Scientist: The target is a putative LppU family lipoprotein from Mycolicibacterium: MQAGDCLKMSGTFERPEATRAVCGSDESNYKVLSTVTDSDLCPVDVDTYYSVRSAFSDETQTLCLDIDWIVGGCMNVDPENDSDPYRVDCADSSAPHRQRATEVLRGVSNVDQCASGVGYAYSERQFTVCVEDVS

The starting nanobody is: DVQLQESGGGSVQAGGSLTLSCTASGLTYPINRGGWYRQAPGKERELIATIIRSRPPEYKDSVQGRFIITRDNTGDNTKSTVTLQMNRLKPEDTAVYYCNTVLFSTKENTWGQGTRVTVSS

Here is the predicted structure of the unmutated complex.
């Protein structure tokens, strides 16, 4: 996996699974920002990370991950932040926490310029993903 | 305004246990990441345990199997507590321990004031 690749995180807390996915596709929920040897090396503002320890070398590879936001598309985002977000049709009423990405603001790390006043500010990397609740 | 409160430090004999607690309050959403760092005298601060979203916790090898990090949120998500259970403590664990939290929506980074842990032989 390399920076710019996308993946589907799935499986259970005890046995997470990561599979390669086309960025922006229905299967993709995360985009790879970088690959590092320790999660402490990820920017503090990543959405999550995924670490794998090699059985052969005892080395750790960590993927630094952001949610694969697509402007105009919807993700179901757990308000308790206990499960991974997943891509969903904006009209899919079976997904209770649907958010549409409306804009990506560069050089802005707050939601004040978002029309909805709602979004995700990435304070170290200085950008904001504006969203609107469509549930 | 996010407020961060640490507690639980102190002195204990080798083989003992302590629980450190770190509560972030004033939240709109729960935290995204919780971490515990420690700094022994004359050493650099090091990350020893971290928990993010729904990923399994990660630990430095020196504490793996002895320390347990957990996260607990209130039902309305206005508070998140990050806990470090420290078991089978060794004199080498003597340090100032710092809680670090990163917010879910703003990704703002917040540090605790530091909590002293002393493990005597």
């Amino acid at each position: 996996m390399q920076a710019g690749d996308c993946l589907k995180m799935s499986g259970t807390f005890e046995r997470p699974e990561a599979t390669r996915a086309v960025c922006g596709s229905d299967e993709s929920n995360y985009k790879v920002l970088s690959t590092v040897t320790d999660s402490d090396l990820c920017p503090v503002d990543v959405d999550t990370y995924y670490s794998v320890r090699s059985a052969f070398s005892d080395e750790t590879q960590t993927l630094c991950l952001d949610i694969d936001w697509i402007v105009g598309g919807c993700m179901n985002v757990d308000p308790e932040n206990d499960s991974d977000p997943y891509r969903v049709d904006c009209a899919d009423s079976s997904a209770p926490h649907r958010q549409r990405a409306t804009e990506v603001l560069r050089g802005v790390s707050n939601v004040d310029q978002c029309a909805s006043g709602v979004g995700y500010a990435y304070s170290e990397r200085q950008f904001t993903v504006c969203v609107e609740d469509v549930s | 305004d996010v407020q961060l409160q640490e507690s639980g430090g102190g002195s204990v004999q080798a083989g003992g246990s302590l629980t450190l607690s770190c509560t972030a309050s004033g939240l709109t959403y729960p935290i995204n990441r919780g971490g515990w760092y420690r700094q022994a005298p004359g050493k650099e601060r090091e990350l020893i345990a971290t928990i993010i979203r729904s990923r399994p916790p990660e630990y430095k090898d020196s504490v793996q199997g002895r320390f347990i990090i957990t996260r607990d949120n209130t039902g309305d998500n206005t508070k998140s507590t990050v806990t470090l259970q420290m078991n089978r403590l060794k004199p080498e664990d003597t340090a100032v321990y710092y809680c670090n939290t990163v917010l879910f929506s703003t990704k703002e980074n917040t540090w605790g004031q530091g909590t002293r842990v002393t493990v005597s032989s």

Where do they meet?

Colleague: At an acidic surface of the target, including Asp45 to Tyr49, the loop around Asn81, and Tyr120 to Ser123. Numbering is sequential along each chain, with no antibody scheme. The structures are predictions, and every change in binding is computed from them rather than measured.

Scientist: What does E58S do in the binder's CDR2?

Colleague: It is predicted to bind worse. Glu58 hydrogen-bonds to the target's Ser39 and Ser51 and rests against Tyr49. Serine keeps no steady contact, which probably outweighs any relief from repulsion by the target's Asp38.

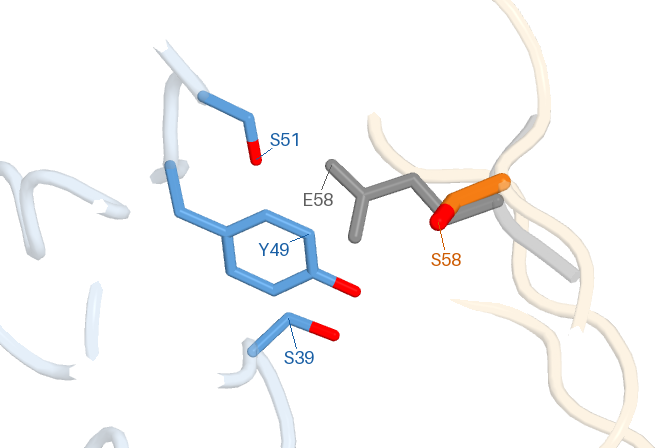
E58S near target Ser39, Tyr49 and Ser51, with the old side chain gray, the new one orange and target residues blue. Here and below, any dashes link polar atoms that lie close in one sampled model; the discussion ignores those that don't recur across predictions.

Scientist: And R33I, in CDR1?

Colleague: Predicted binding is far weaker, and no reliable pose emerges. Arg33 only grazes the target's Asp40 and Val44, so its contacts don't explain the loss. Its charge may suit the acidic surface.

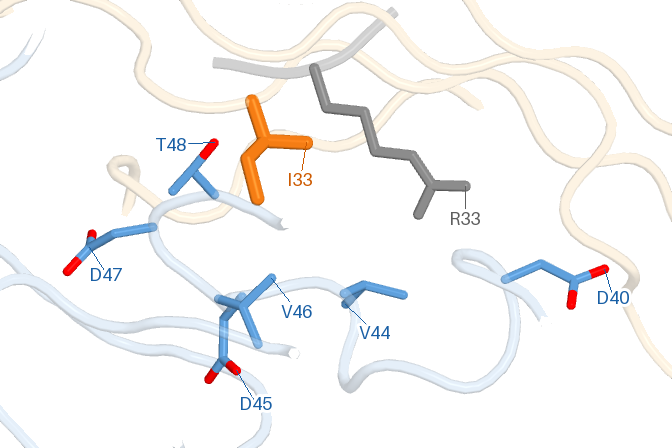
R33I near target Asp40 and Val44 to Thr48.

Scientist: What about S105R, in CDR3?

Colleague: It is expected to enhance affinity, and becomes the incumbent. Arginine keeps serine's backbone hydrogen bond to the target's Ala121 and also lies against Tyr120. The longer side chain plausibly covers more of that ring.

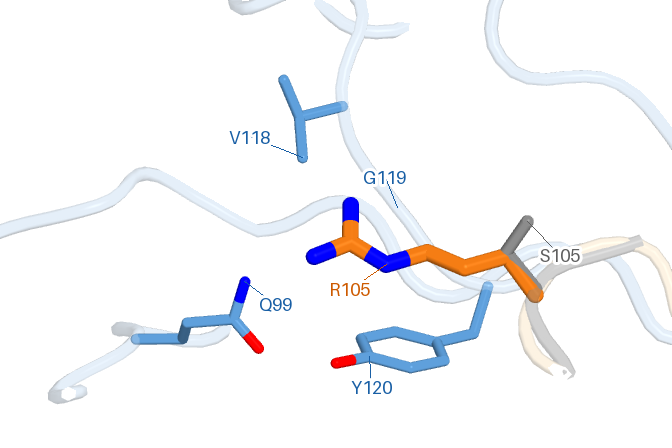
S105R near target Gln99 and Val118 to Tyr120.

Scientist: How does Y29S+N109S fare on top of that?

Colleague: The pair is predicted to bind more tightly, so both substitutions join the incumbent. Position 29 in CDR1 has no steady target contact before or after, and 109 in CDR3 just brushes Val44 either way. Elsewhere, the binder's Tyr37 and Thr50 gain hydrogen bonds to the target's Asp40 and Tyr49, while other bonds lapse. The benefit may be indirect, and neither substitution can be credited alone.

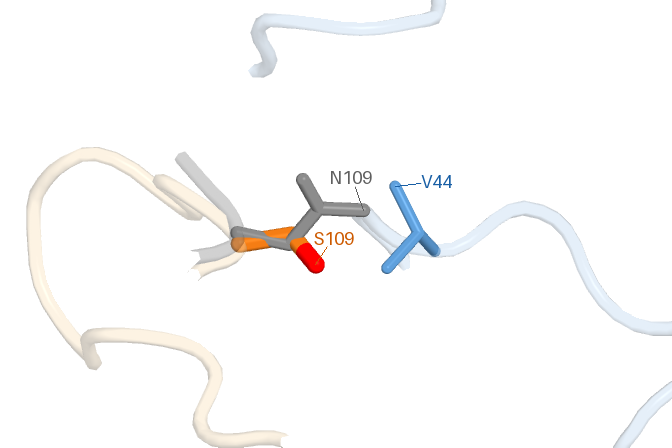
N109S near target Val44.

Scientist: What happens with N32D+F104I?

Colleague: It is predicted to bind much worse, and the pose shifts. In CDR1, Asn32 hydrogen-bonds to the target's Asn81 and the backbone of Val46 and Asp47. Aspartate, which cannot donate to backbone carbonyls, keeps only Asn81. In CDR3, Phe104 nestles against the target's Val77, Asn81 and Tyr120, whereas isoleucine meets Glu80 and Asn81. Either change could be responsible.

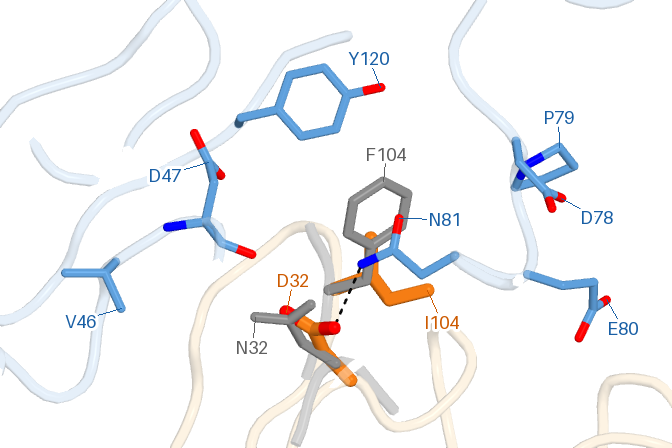
N32D+F104I near target Val46, Asp47, Asn81 and Tyr120.

Scientist: And N32G by itself?

Colleague: It is expected to reduce affinity. Without a side chain, position 32 loses its hydrogen bonds and hardly reaches the target's Asn81. That suggests the amide is a useful bridge between separate stretches of the target.

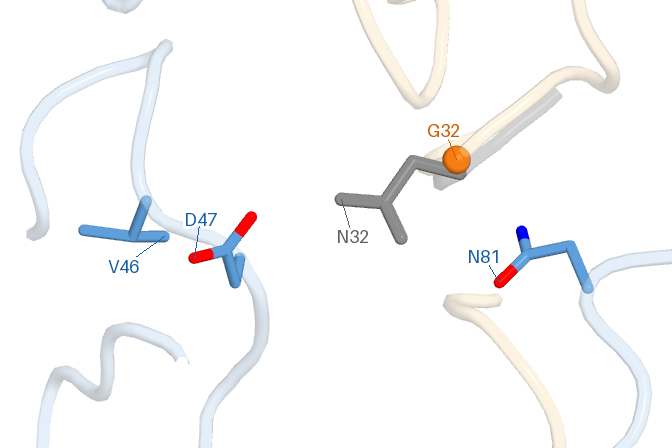
N32G near target Val46, Asp47 and Asn81.

Scientist: What does the round with P30W+F104H show?

Colleague: Predicted binding is much weaker, with no dependable pose. Pro30 in CDR1 sits against the target's Glu80 and Asn81, where tryptophan might be too bulky. Histidine at 104 is smaller and more polar than phenylalanine, and might suit Val77 and Tyr120 less. Their effects can't be separated.

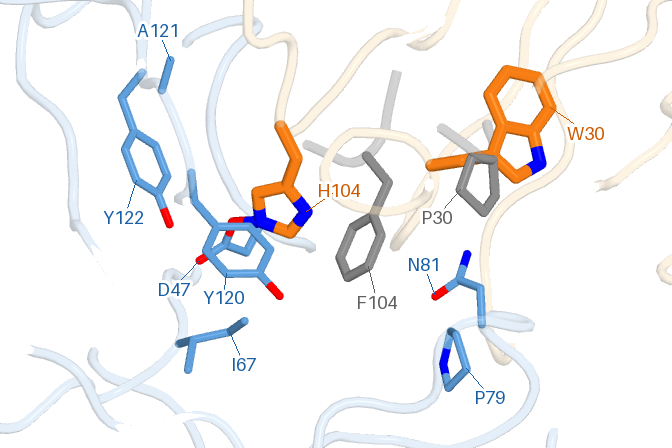
P30W+F104H near target Pro79, Asn81 and Tyr120.

Scientist: What about N32S?

Colleague: It is predicted to be harmful. Like glycine, serine loses the bonds to the target's Val46, Asp47 and Asn81. Being polar seems insufficient here: the side chain probably needs asparagine's reach and its ability to both donate and accept hydrogen bonds.

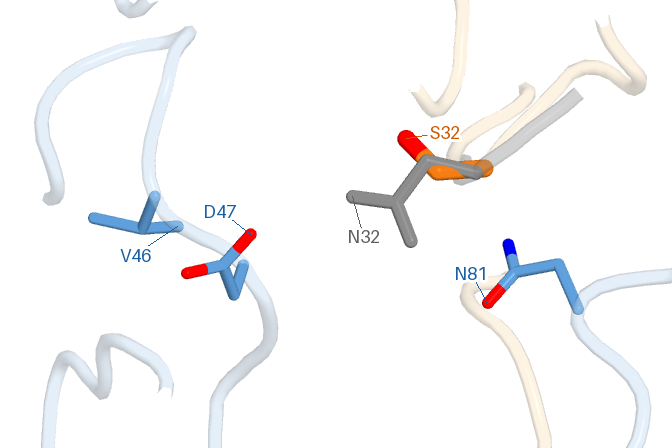
N32S near target Val46, Asp47 and Asn81.

Scientist: How does T50F+K107H do?

Colleague: It is expected to reduce affinity sharply. In CDR2, phenylalanine trades Thr50's hydrogen bond to the target's Tyr49 for packing on Ser39 and Tyr49. In CDR3, Lys107 lies along the target's Asp45 and Tyr122 and forms a salt bridge with Asp47. Histidine, mostly neutral, hydrogen-bonds there but loses the bridge. The binder's Tyr37 also leaves Asp40, so several losses may contribute.

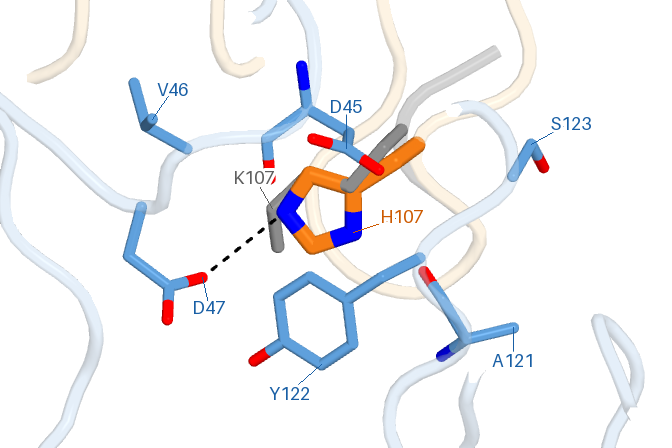
K107H near target Asp45, Asp47 and Tyr122.

Scientist: And I52K, in CDR2?

Colleague: It is predicted to bind more weakly. Ile52 packs against the target's Thr48 and Tyr49, while lysine retains only Thr48. The binder's Arg53 gains a salt bridge to Asp82 but loses its hydrogen bond to Asn81. Despite the acidic surroundings, this spot appears to prefer a compact hydrophobic group.

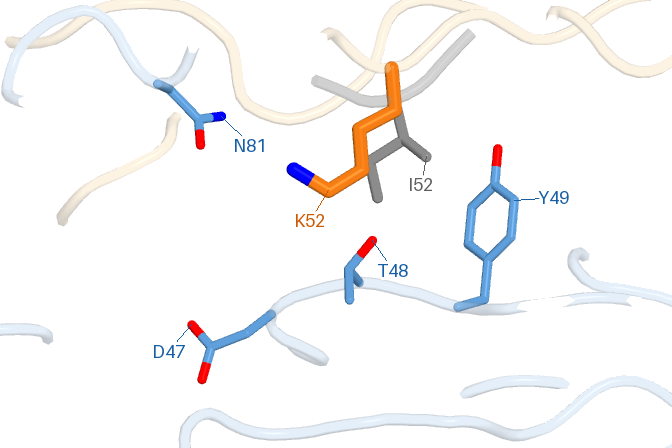
I52K near target Thr48, Tyr49 and Asn81.

Scientist: What does reversing a charge with R105E do?

Colleague: It is predicted to be harmless, with no clear gain, so arginine stays. Glutamate preserves both the packing on the target's Tyr120 and the backbone bond to Ala121. Arginine's earlier advantage over serine therefore probably reflects length more than charge.

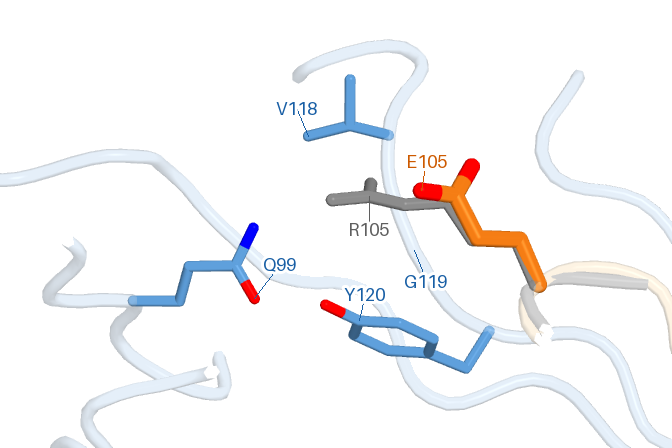
R105E near target Gln99 and Val118 to Tyr120.

Scientist: What about R55T+S109A?

Colleague: Predicted binding is about the same, and the incumbent stands. In CDR2, threonine gives up Arg55's salt bridge to the target's Asp84 and settles against Tyr49 and Tyr50. Ala109 skims Val44, as serine does. New contacts, including a salt bridge from the binder's Arg33 to Asp40, may offset the loss.

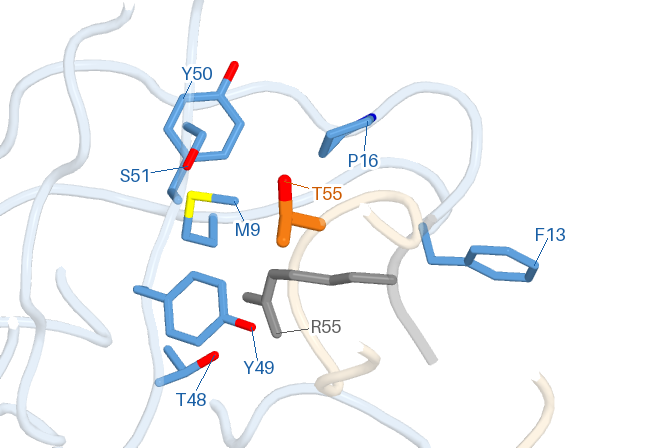
R55T near target Thr48, Tyr49 and Tyr50.

Scientist: How about F104P+K107G?

Colleague: It is predicted to bind far worse, and no trustworthy pose is found. The pair removes the ring facing the target's Tyr120 and the charge facing Asp47. Proline and glycine could also reshape CDR3, so the cause remains open.

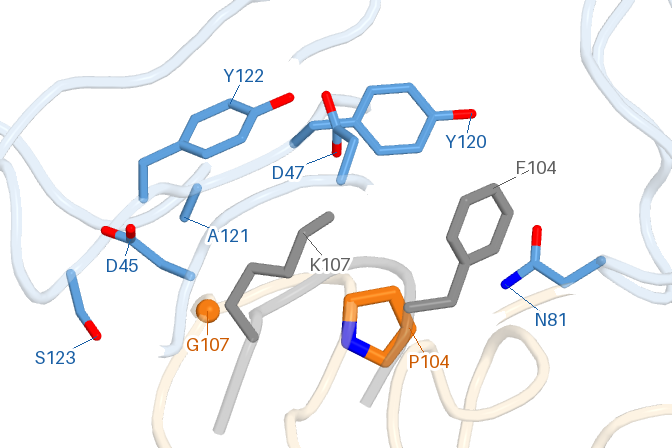
F104P+K107G near target Asp47, Asn81, Tyr120 and Tyr122.

Scientist: And I52Y+T106S?

Colleague: That pair is predicted to be very harmful. Tyr52 keeps isoleucine's contacts with the target's Thr48 and Tyr49 and adds Val46, but the binder's Tyr37 and Thr50 lose their hydrogen bonds. The larger ring may displace neighbouring contacts. Position 106 in CDR3 only grazes the target before and after, though its substitution can't be excluded as a cause.

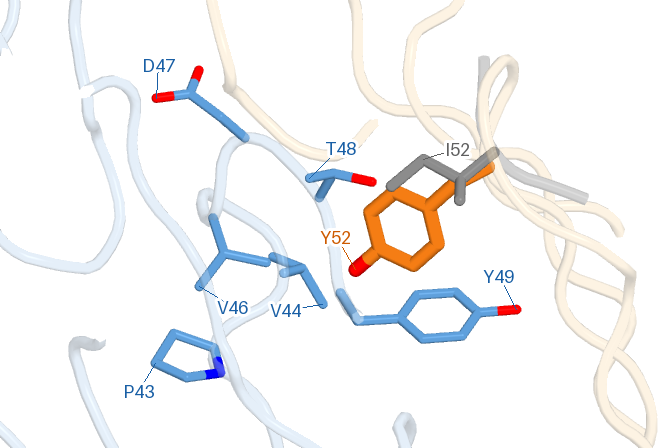
I52Y near target Val46, Thr48 and Tyr49.

Scientist: What does R55Y do?

Colleague: Predicted affinity is essentially unchanged, so Arg55 remains. Tyrosine replaces the salt bridge to the target's Asp84 with a hydrogen bond and packs against Met9 and Thr48. The bridge appears replaceable by other contacts.

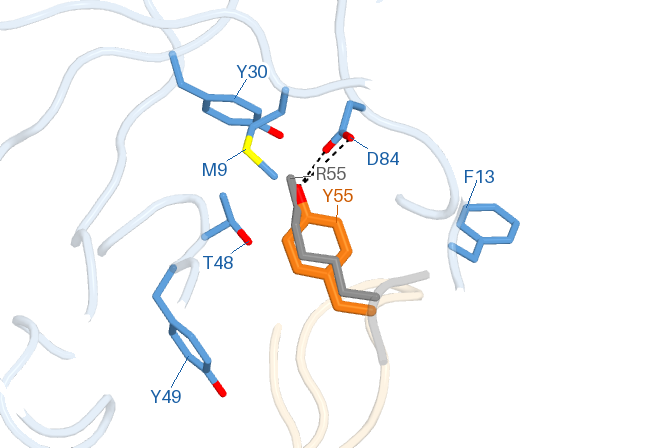
R55Y near target Met9, Thr48 and Asp84.

Scientist: Which design comes out best overall?

Colleague: The one carrying Y29S+S105R+N109S. It has a confidently modelled interface and is predicted to bind far better than the start: DVQLQESGGGSVQAGGSLTLSCTASGLTSPINRGGWYRQAPGKERELIATIIRSRPPEYKDSVQGRFIITRDNTGDNTKSTVTLQMNRLKPEDTAVYYCNTVLFRTKESTWGQGTRVTVSS

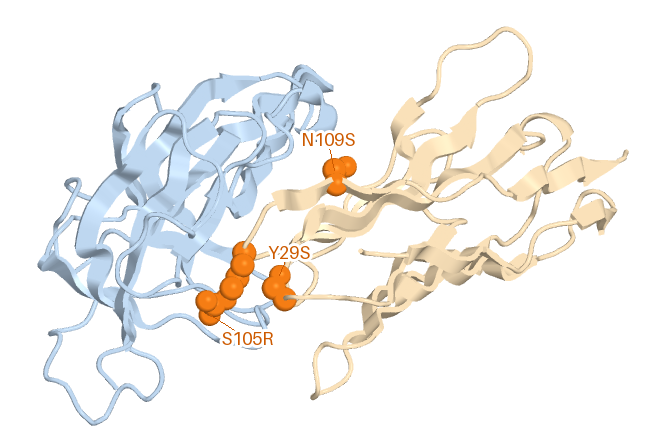
The final complex, with the target pale blue, the binder pale orange and side chains that differ from the start as orange spheres.

Scientist: So what does this target want from a binder?

Colleague: The predictions favor asparagine at binder position 32, linking the target's backbone to its Asn81, a compact hydrophobe at 52 against Thr48 and Tyr49, and glutamate at 58 reaching Ser51. Arg33 is worth keeping, though the reason is unclear. Position 105 favors a long side chain of either charge against the target's Tyr120, serines at 29 and 109 are favored as a pair, and 55 is tolerant.

They also favor keeping the binder's Phe104 against Val77 and Tyr120, and Lys107 paired with Asp47, although both change only alongside other substitutions. The same caution applies to avoiding large rings at 30, 50 and 52. The clearer things to avoid are shortening 32 or 58, putting isoleucine at 33, and placing lysine at 52 merely because the target is acidic.